How does a nanobody grip a surface where long, charged side chains lie among prolines, alanines and exposed backbone? It has to cover the nonpolar patches while finding partners for the polar groups it removes from water. That is the problem posed by this site on a DUF2795 domain-containing protein from Pararobbsia. All structures and binding effects here are computed rather than measured, and they may be mistaken.

Target sequence: MSDHRDKRASRPAHSSASRGTRLPNPIEVQKALGGLAYPASKRALVECARARGAKHEIVSTLDQLPDGDYVGPAAISRAMGKLWH

Starting nanobody: QVQLVESGGGSVQAGGSLRLSCAASGNTSSIFFVGWFRQAPGKEREGVAALTSDGSYTYYADSVKGRFTVSLDNAKNTVYLQMNSLKPEDTALYYCAALDLSGDDDDDDGSFFDYWGQGTQVTVSA

Residues are numbered sequentially along each chain, not by an antibody scheme. In the starting model, the binder's CDR1 and CDR2 loops lie mainly against target residues Leu23 to Pro26. Its acidic CDR3 loop follows the target from Gly72 to Gly81, a mostly helical stretch that includes Arg78. Each mutant is made from the best design so far, called the template, and compared with it.

What happens when Phe33Tyr adds a hydroxyl to a ring in CDR1?

Result: Predicted affinity rises, and this mutant becomes the template. Phenylalanine rests against the target's Leu23 and Pro26, whereas tyrosine keeps only Pro26. A more polar ring may suit the position, but no new hydrogen bond appears, and the contacts leave the gain unexplained.

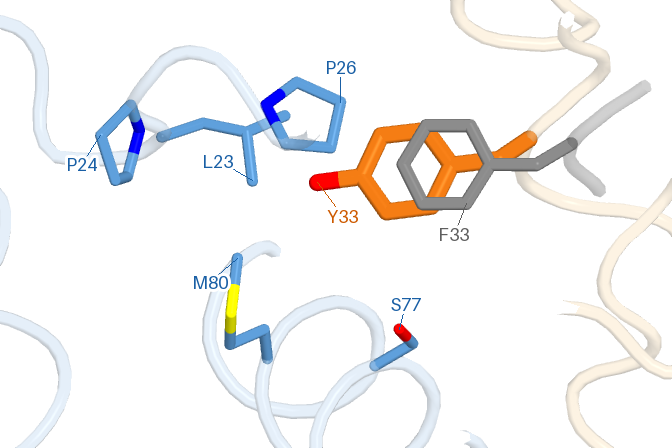
Phe33Tyr, with the old side chain in gray, the new one in orange and target residues, including Leu23 and Pro26, in blue. In every panel, a dashed line is a polar contact in that particular model; the text counts only contacts that most of the models share.

How does Gly103Ala, which adds a methyl group in CDR3, compare with the template?

Result: The mutant is superior by the score, so Ala103 is carried forward with Tyr33. Both glycine and alanine hydrogen-bond through their backbone to the target's Arg78. Alanine allows fewer backbone conformations, so it may steady the loop in a shape that already makes this bond.

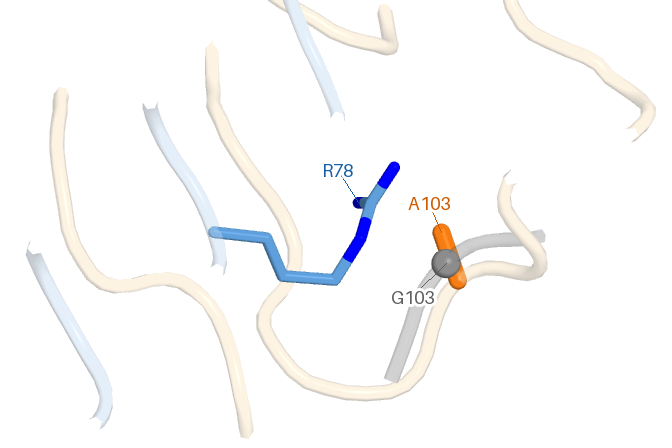
Gly103Ala beside the target's Arg78.

What does Phe32Tyr do at the neighboring aromatic position of CDR1?

Result: Predicted binding is reduced, and Phe32 stays. Phenylalanine touches the target's Leu23, Gly81 and Trp84, while tyrosine holds the first two and loses Trp84. The hydroxyl may be awkward to accommodate in these largely nonpolar surroundings.

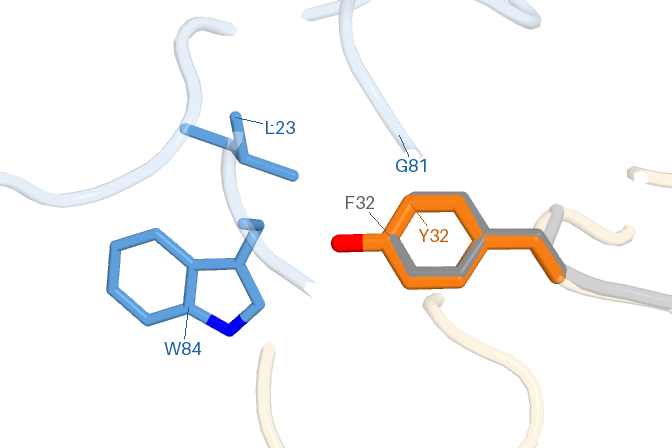
Phe32Tyr with the target's Leu23, Gly81 and Trp84.

Suppose Ala103Thr places a branched, polar side chain in CDR3. Which way does the prediction move?

Result: Predicted affinity falls, so the template keeps Ala103. Threonine preserves the backbone hydrogen bond to the target's Arg78 and also packs against that residue, but the binder's Tyr57 loses touch with the target's Arg22. Branching next to the backbone may favor a different loop shape, at a cost the added contact does not repay.

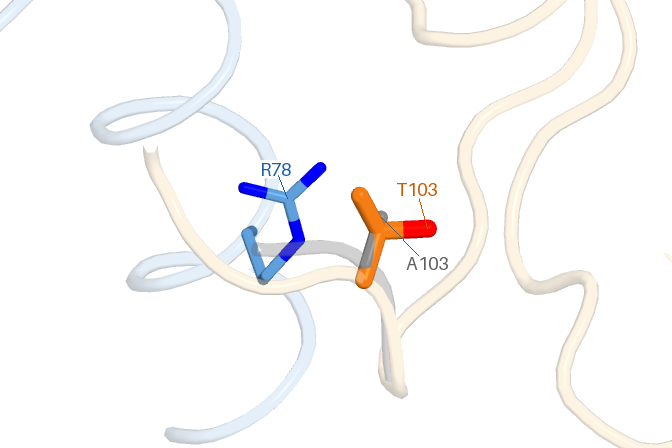
Ala103Thr next to the target's Arg78.

What follows from Ala50Ser, a small polar substitution in CDR2?

Result: This mutant is inferior by the score and is set aside. Alanine only grazes the target's Pro26 and Ile27, whereas serine hydrogen-bonds to its Asn25. The binder's Phe37 and Tyr59 now reach target Ile27, and its Tyr33 reaches target Gly81. However, Tyr59 gives up its hydrogen bond to the target's Leu23 backbone and its contact with Pro24, and binder Tyr57 leaves target Arg22. The lost interactions appear to be worth more than the new ones.

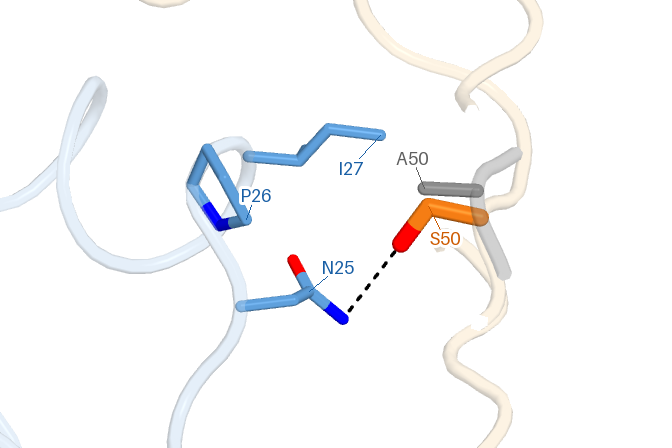
Ala50Ser with the target's Asn25, Pro26 and Ile27.

How does the design respond to Phe113Leu, which removes a ring from CDR3?

Result: Predicted binding is reduced, and Phe113 is retained. The ring lies at the edge of contact with the target's Ala74 and Ser77, and leucine brushes only Ala74. The binder's Tyr57 also parts from the target's Trp84. With so little direct contact at stake, the ring may serve to support the loop.

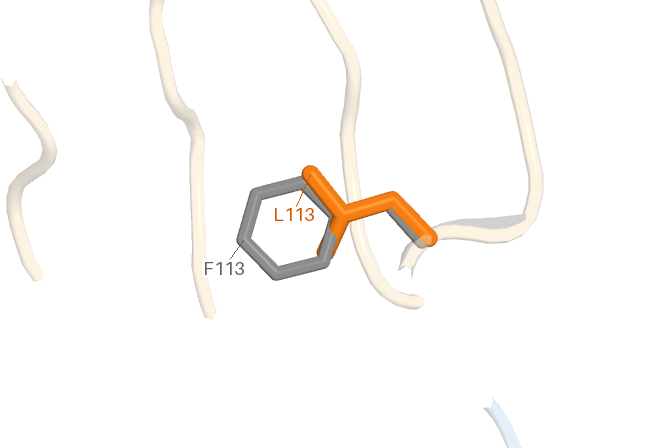
Phe113Leu, with the old binder laid onto the new pose and no target residue near enough to draw.

Asp105Tyr trades a CDR3 charge for an aromatic ring. What is the effect?

Result: Predicted affinity falls steeply, and the mutation is dropped. Aspartate sits against the target's Ala75 and forms a salt bridge with its Arg78, while tyrosine finds no lasting contact. A neutral ring cannot replace the attraction between carboxylate and guanidinium, which probably accounts for the loss.

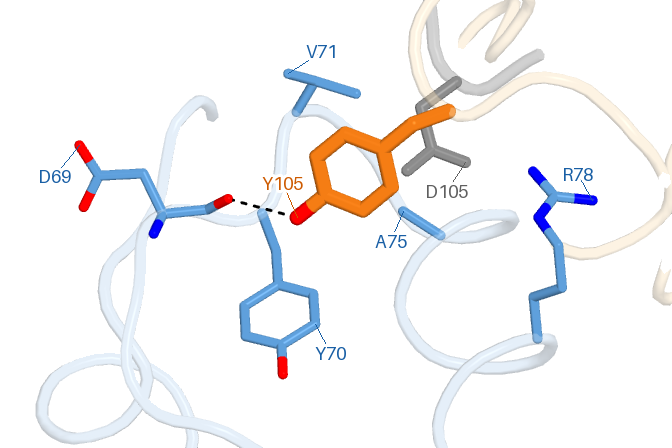
Asp105Tyr with target residues including Val71, Ala75 and Arg78.

What comes of enlarging a nonpolar CDR3 side chain with Leu101Trp?

Result: The mutant is far inferior by the score, so Leu101 remains. Leucine lies against the target's Arg78 and Gly81. Tryptophan meets Gly81, Lys82 and His85, and the binder shifts. New contacts form with the target's Asn25 and Ile27, but binder Tyr59 loses its hold on target Leu23 and Pro24, as does binder Tyr57 on target Trp84. The bulky indole seems to push the whole interface into a less favorable arrangement.

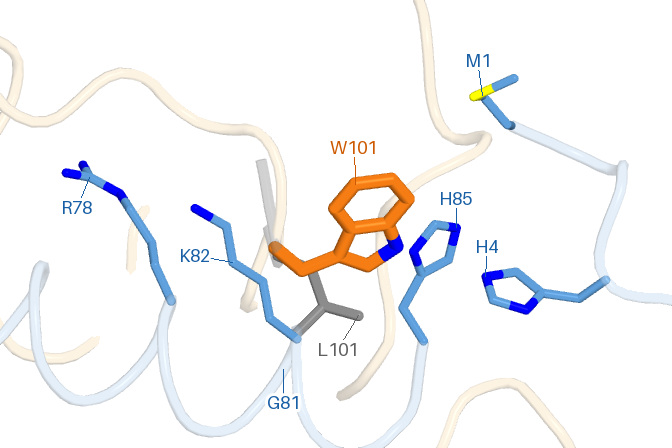
Leu101Trp, with the old binder laid onto the new pose, near target residues including Arg78, Gly81, Lys82 and His85.

How does Leu99Phe, near the start of CDR3, fare?

Result: Predicted binding is greatly reduced, and the template stands. Leucine nestles against the target's Ser77. The mutant cannot be placed reliably on the target, so its contacts are unknown. One possibility is that the space beside the helix fits leucine's shape and excludes a rigid ring.

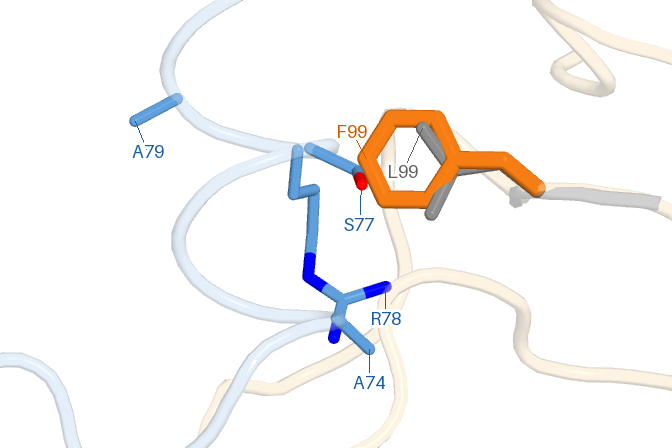
Leu99Phe, laid onto the template's pose, with the target's Ala74, Ser77, Arg78 and Ala79.

What happens when Phe112Val puts a short, branched side chain in CDR3?

Result: Predicted affinity falls sharply, and valine is not kept. Phenylalanine contacts the target's Gln30, Leu33 and Pro73, and its backbone hydrogen-bonds to the target's Ser77. Valine retains only the Gln30 contact. Because valine branches at its beta carbon, it may strain the local backbone and pull that hydrogen bond apart, although this mutant alone cannot separate the lost bond from the lost packing.

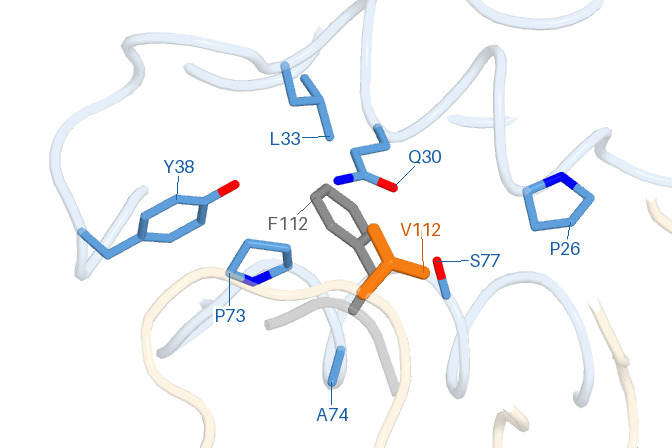
Phe112Val among target residues including Gln30, Leu33, Pro73 and Ser77.

Gly110Ala replaces another CDR3 glycine. What does that do?

Result: Predicted binding is essentially unchanged, and the template keeps Gly110. Either residue just skims the target's Pro73. Contacts between binder Leu101 and target Arg78, and between binder Asp108 and target Gly72, disappear with little net effect. The benefit of alanine at position 103 evidently does not extend to every glycine in the loop.

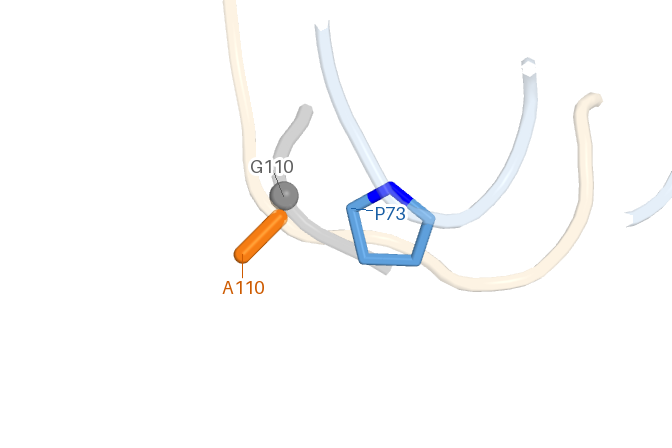
Gly110Ala beside the target's Pro73.

What is the consequence of Asp114Gln, which swaps a CDR3 acid for a longer, neutral amide?

Result: By the score this mutant is far inferior, so Asp114 stays. Aspartate forms a salt bridge with the target's Arg78, whereas glutamine makes only a glancing contact with its Ala74. The binder moves, separating its Phe32 from target Gly81 and its Tyr57 from target Arg22 and Trp84. This suggests that the charge pair helps set the orientation of the whole nanobody.

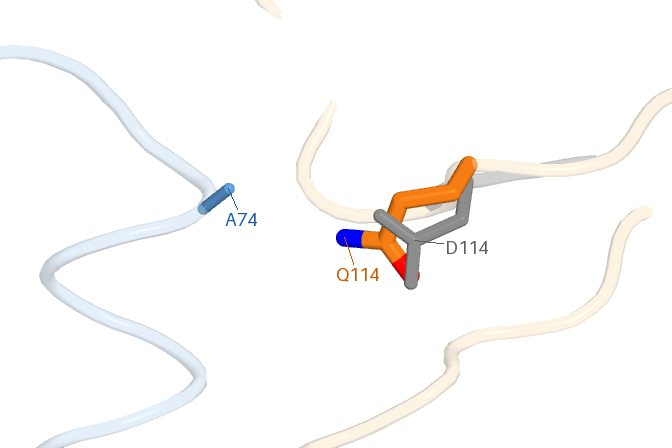
Asp114Gln, with the old binder laid onto the new pose, near the target's Ala74.

How does Leu101Pro, which constrains the CDR3 backbone, compare?

Result: Predicted affinity stays about level, and the template is left as it is. In a shifted pose, proline meets the target's Leu23 in place of Arg78 and Gly81. The binder's Tyr33 gains hydrogen bonds to target Arg22 and the Leu23 backbone, and its Phe32 trades target Gly81 for Arg22. Meanwhile binder Tyr59 loses its bond to Leu23, and binder Tyr57 leaves target Trp84. Gains and losses seem to balance here, as they do not with tryptophan.

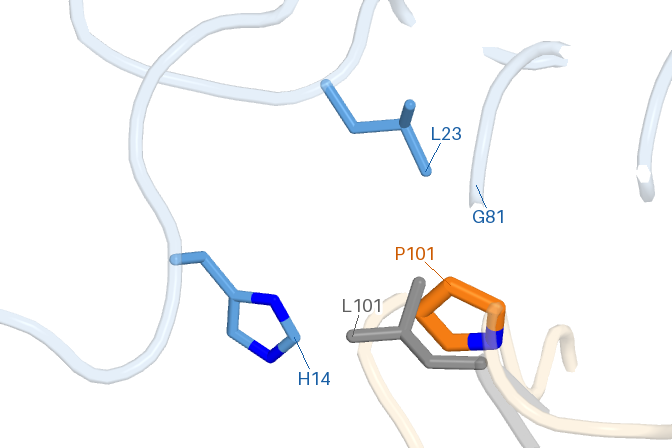
Leu101Pro, with the old binder laid onto the new pose, alongside the target's His14, Leu23 and Gly81.

What if Phe112Ala trims that CDR3 side chain to a methyl group?

Result: Predicted binding is improved, and Ala112 joins Tyr33 and Ala103 in the template. Like valine, alanine touches the target's Gln30 and gives up Leu33 and Pro73, but it preserves the backbone hydrogen bond to the target's Ser77. The binder's Phe113 now settles against Ser77 too, while its Leu101 leaves target Arg78. The comparison suggests that backbone placement matters more here than side-chain area, and that valine's difficulty lies in its branching.

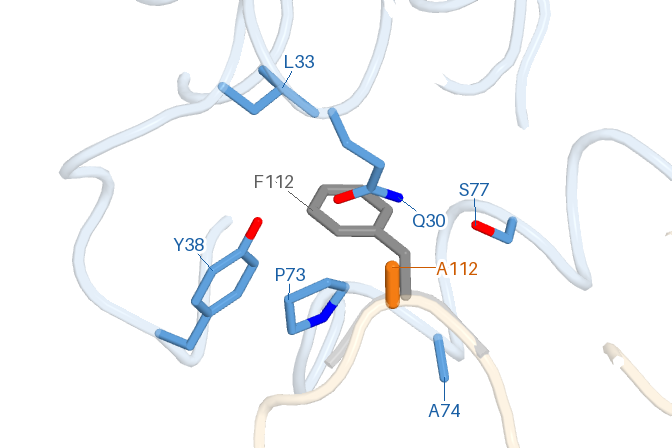
Phe112Ala with target residues including Gln30, Leu33, Pro73 and Ser77.

Asp108Gly removes an acidic side chain from the middle of CDR3. What is the outcome?

Result: The mutant is about equal by the score, and Asp108 is retained. Aspartate touches the target's Gly72 and hydrogen-bonds to the backbone of Ala74 and Ala75, near the start of a helix. Glycine makes no stable contact, and binder Leu99 loses target Ala74. The contacts do not explain this tolerance, though the bonds may only just repay the cost of stripping water from a carboxylate.

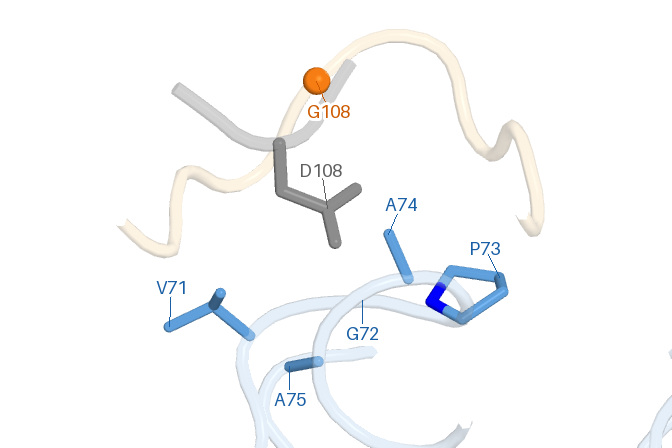
Asp108Gly beside the target stretch from Val71 to Ala75.

What does Leu99Ile do, keeping the size of this CDR3 side chain but moving its branch?

Result: Predicted affinity falls a long way, so Leu99 stays. In the current template, leucine fits against the target's Ala74, Ser77 and Arg78. With isoleucine, no dependable binding arrangement emerges. Since an isomer and the larger phenylalanine both fare poorly, the position probably needs leucine's particular shape as well as its nonpolar character.

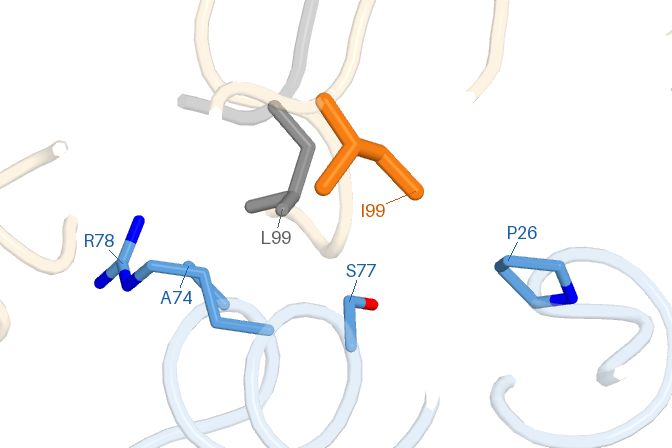
Leu99Ile, laid onto the template's pose, with the target's Pro26, Ala74, Ser77 and Arg78.

What happens when Ala103Asp adds a negative charge to CDR3 near the target's Arg78?

Result: Predicted binding is reduced, and Ala103 is kept. Aspartate forms no salt bridge, loses alanine's backbone hydrogen bond and scarcely reaches Arg78. Binder Leu101 regains contact with that arginine, but binder Phe113 comes away from target Ser77. In a loop already rich in acids, another charge may distort the backbone through repulsion.

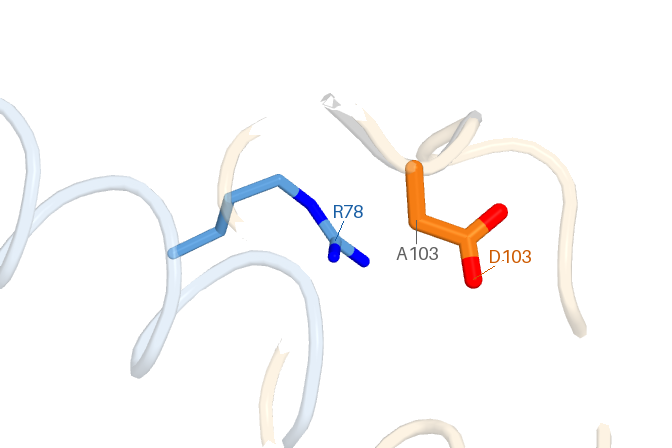
Ala103Asp near the target's Arg78.

The best design overall combines Phe33Tyr, Gly103Ala and Phe112Ala. It is far superior to the starting nanobody by the score, and its interface is predicted with confidence.

Final nanobody: QVQLVESGGGSVQAGGSLRLSCAASGNTSSIFYVGWFRQAPGKEREGVAALTSDGSYTYYADSVKGRFTVSLDNAKNTVYLQMNSLKPEDTALYYCAALDLSADDDDDDGSAFDYWGQGTQVTVSA

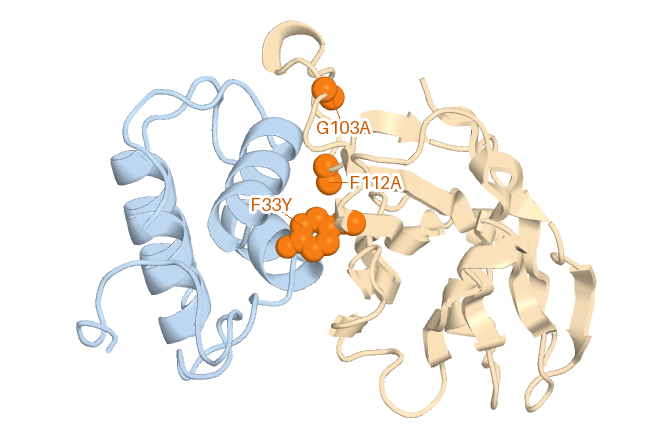
The whole final complex, with the target in pale blue, the binder in pale orange and the side chains that differ from the start as orange spheres.

The predictions favor a binder that surrounds the target's Arg78, with salt bridges from Asp105 and Asp114 and backbone hydrogen bonds from Asp100 and Ala103. The placement of the acids matters, since binder Asp108 can be removed with little effect and an extra aspartate at 103 is unfavorable. Along the same target helix, the preferred binder residues are leucine at 99, phenylalanine at 113, and alanine at 103 and 112, where a small, unbranched side chain appears to suit the backbone bonds to target Arg78 and Ser77.

Around the target's Leu23 to Pro26, the models favor aromatic binder residues: phenylalanine at 32, tyrosine at 33, and Tyr59, whose role is inferred from its contacts alone. Nearby, alanine is preferred to serine at binder position 50. The changes to avoid, by these predictions, are removing either salt bridge, reshaping Leu99, placing tryptophan at 101, and introducing beta branching at 103 or 112.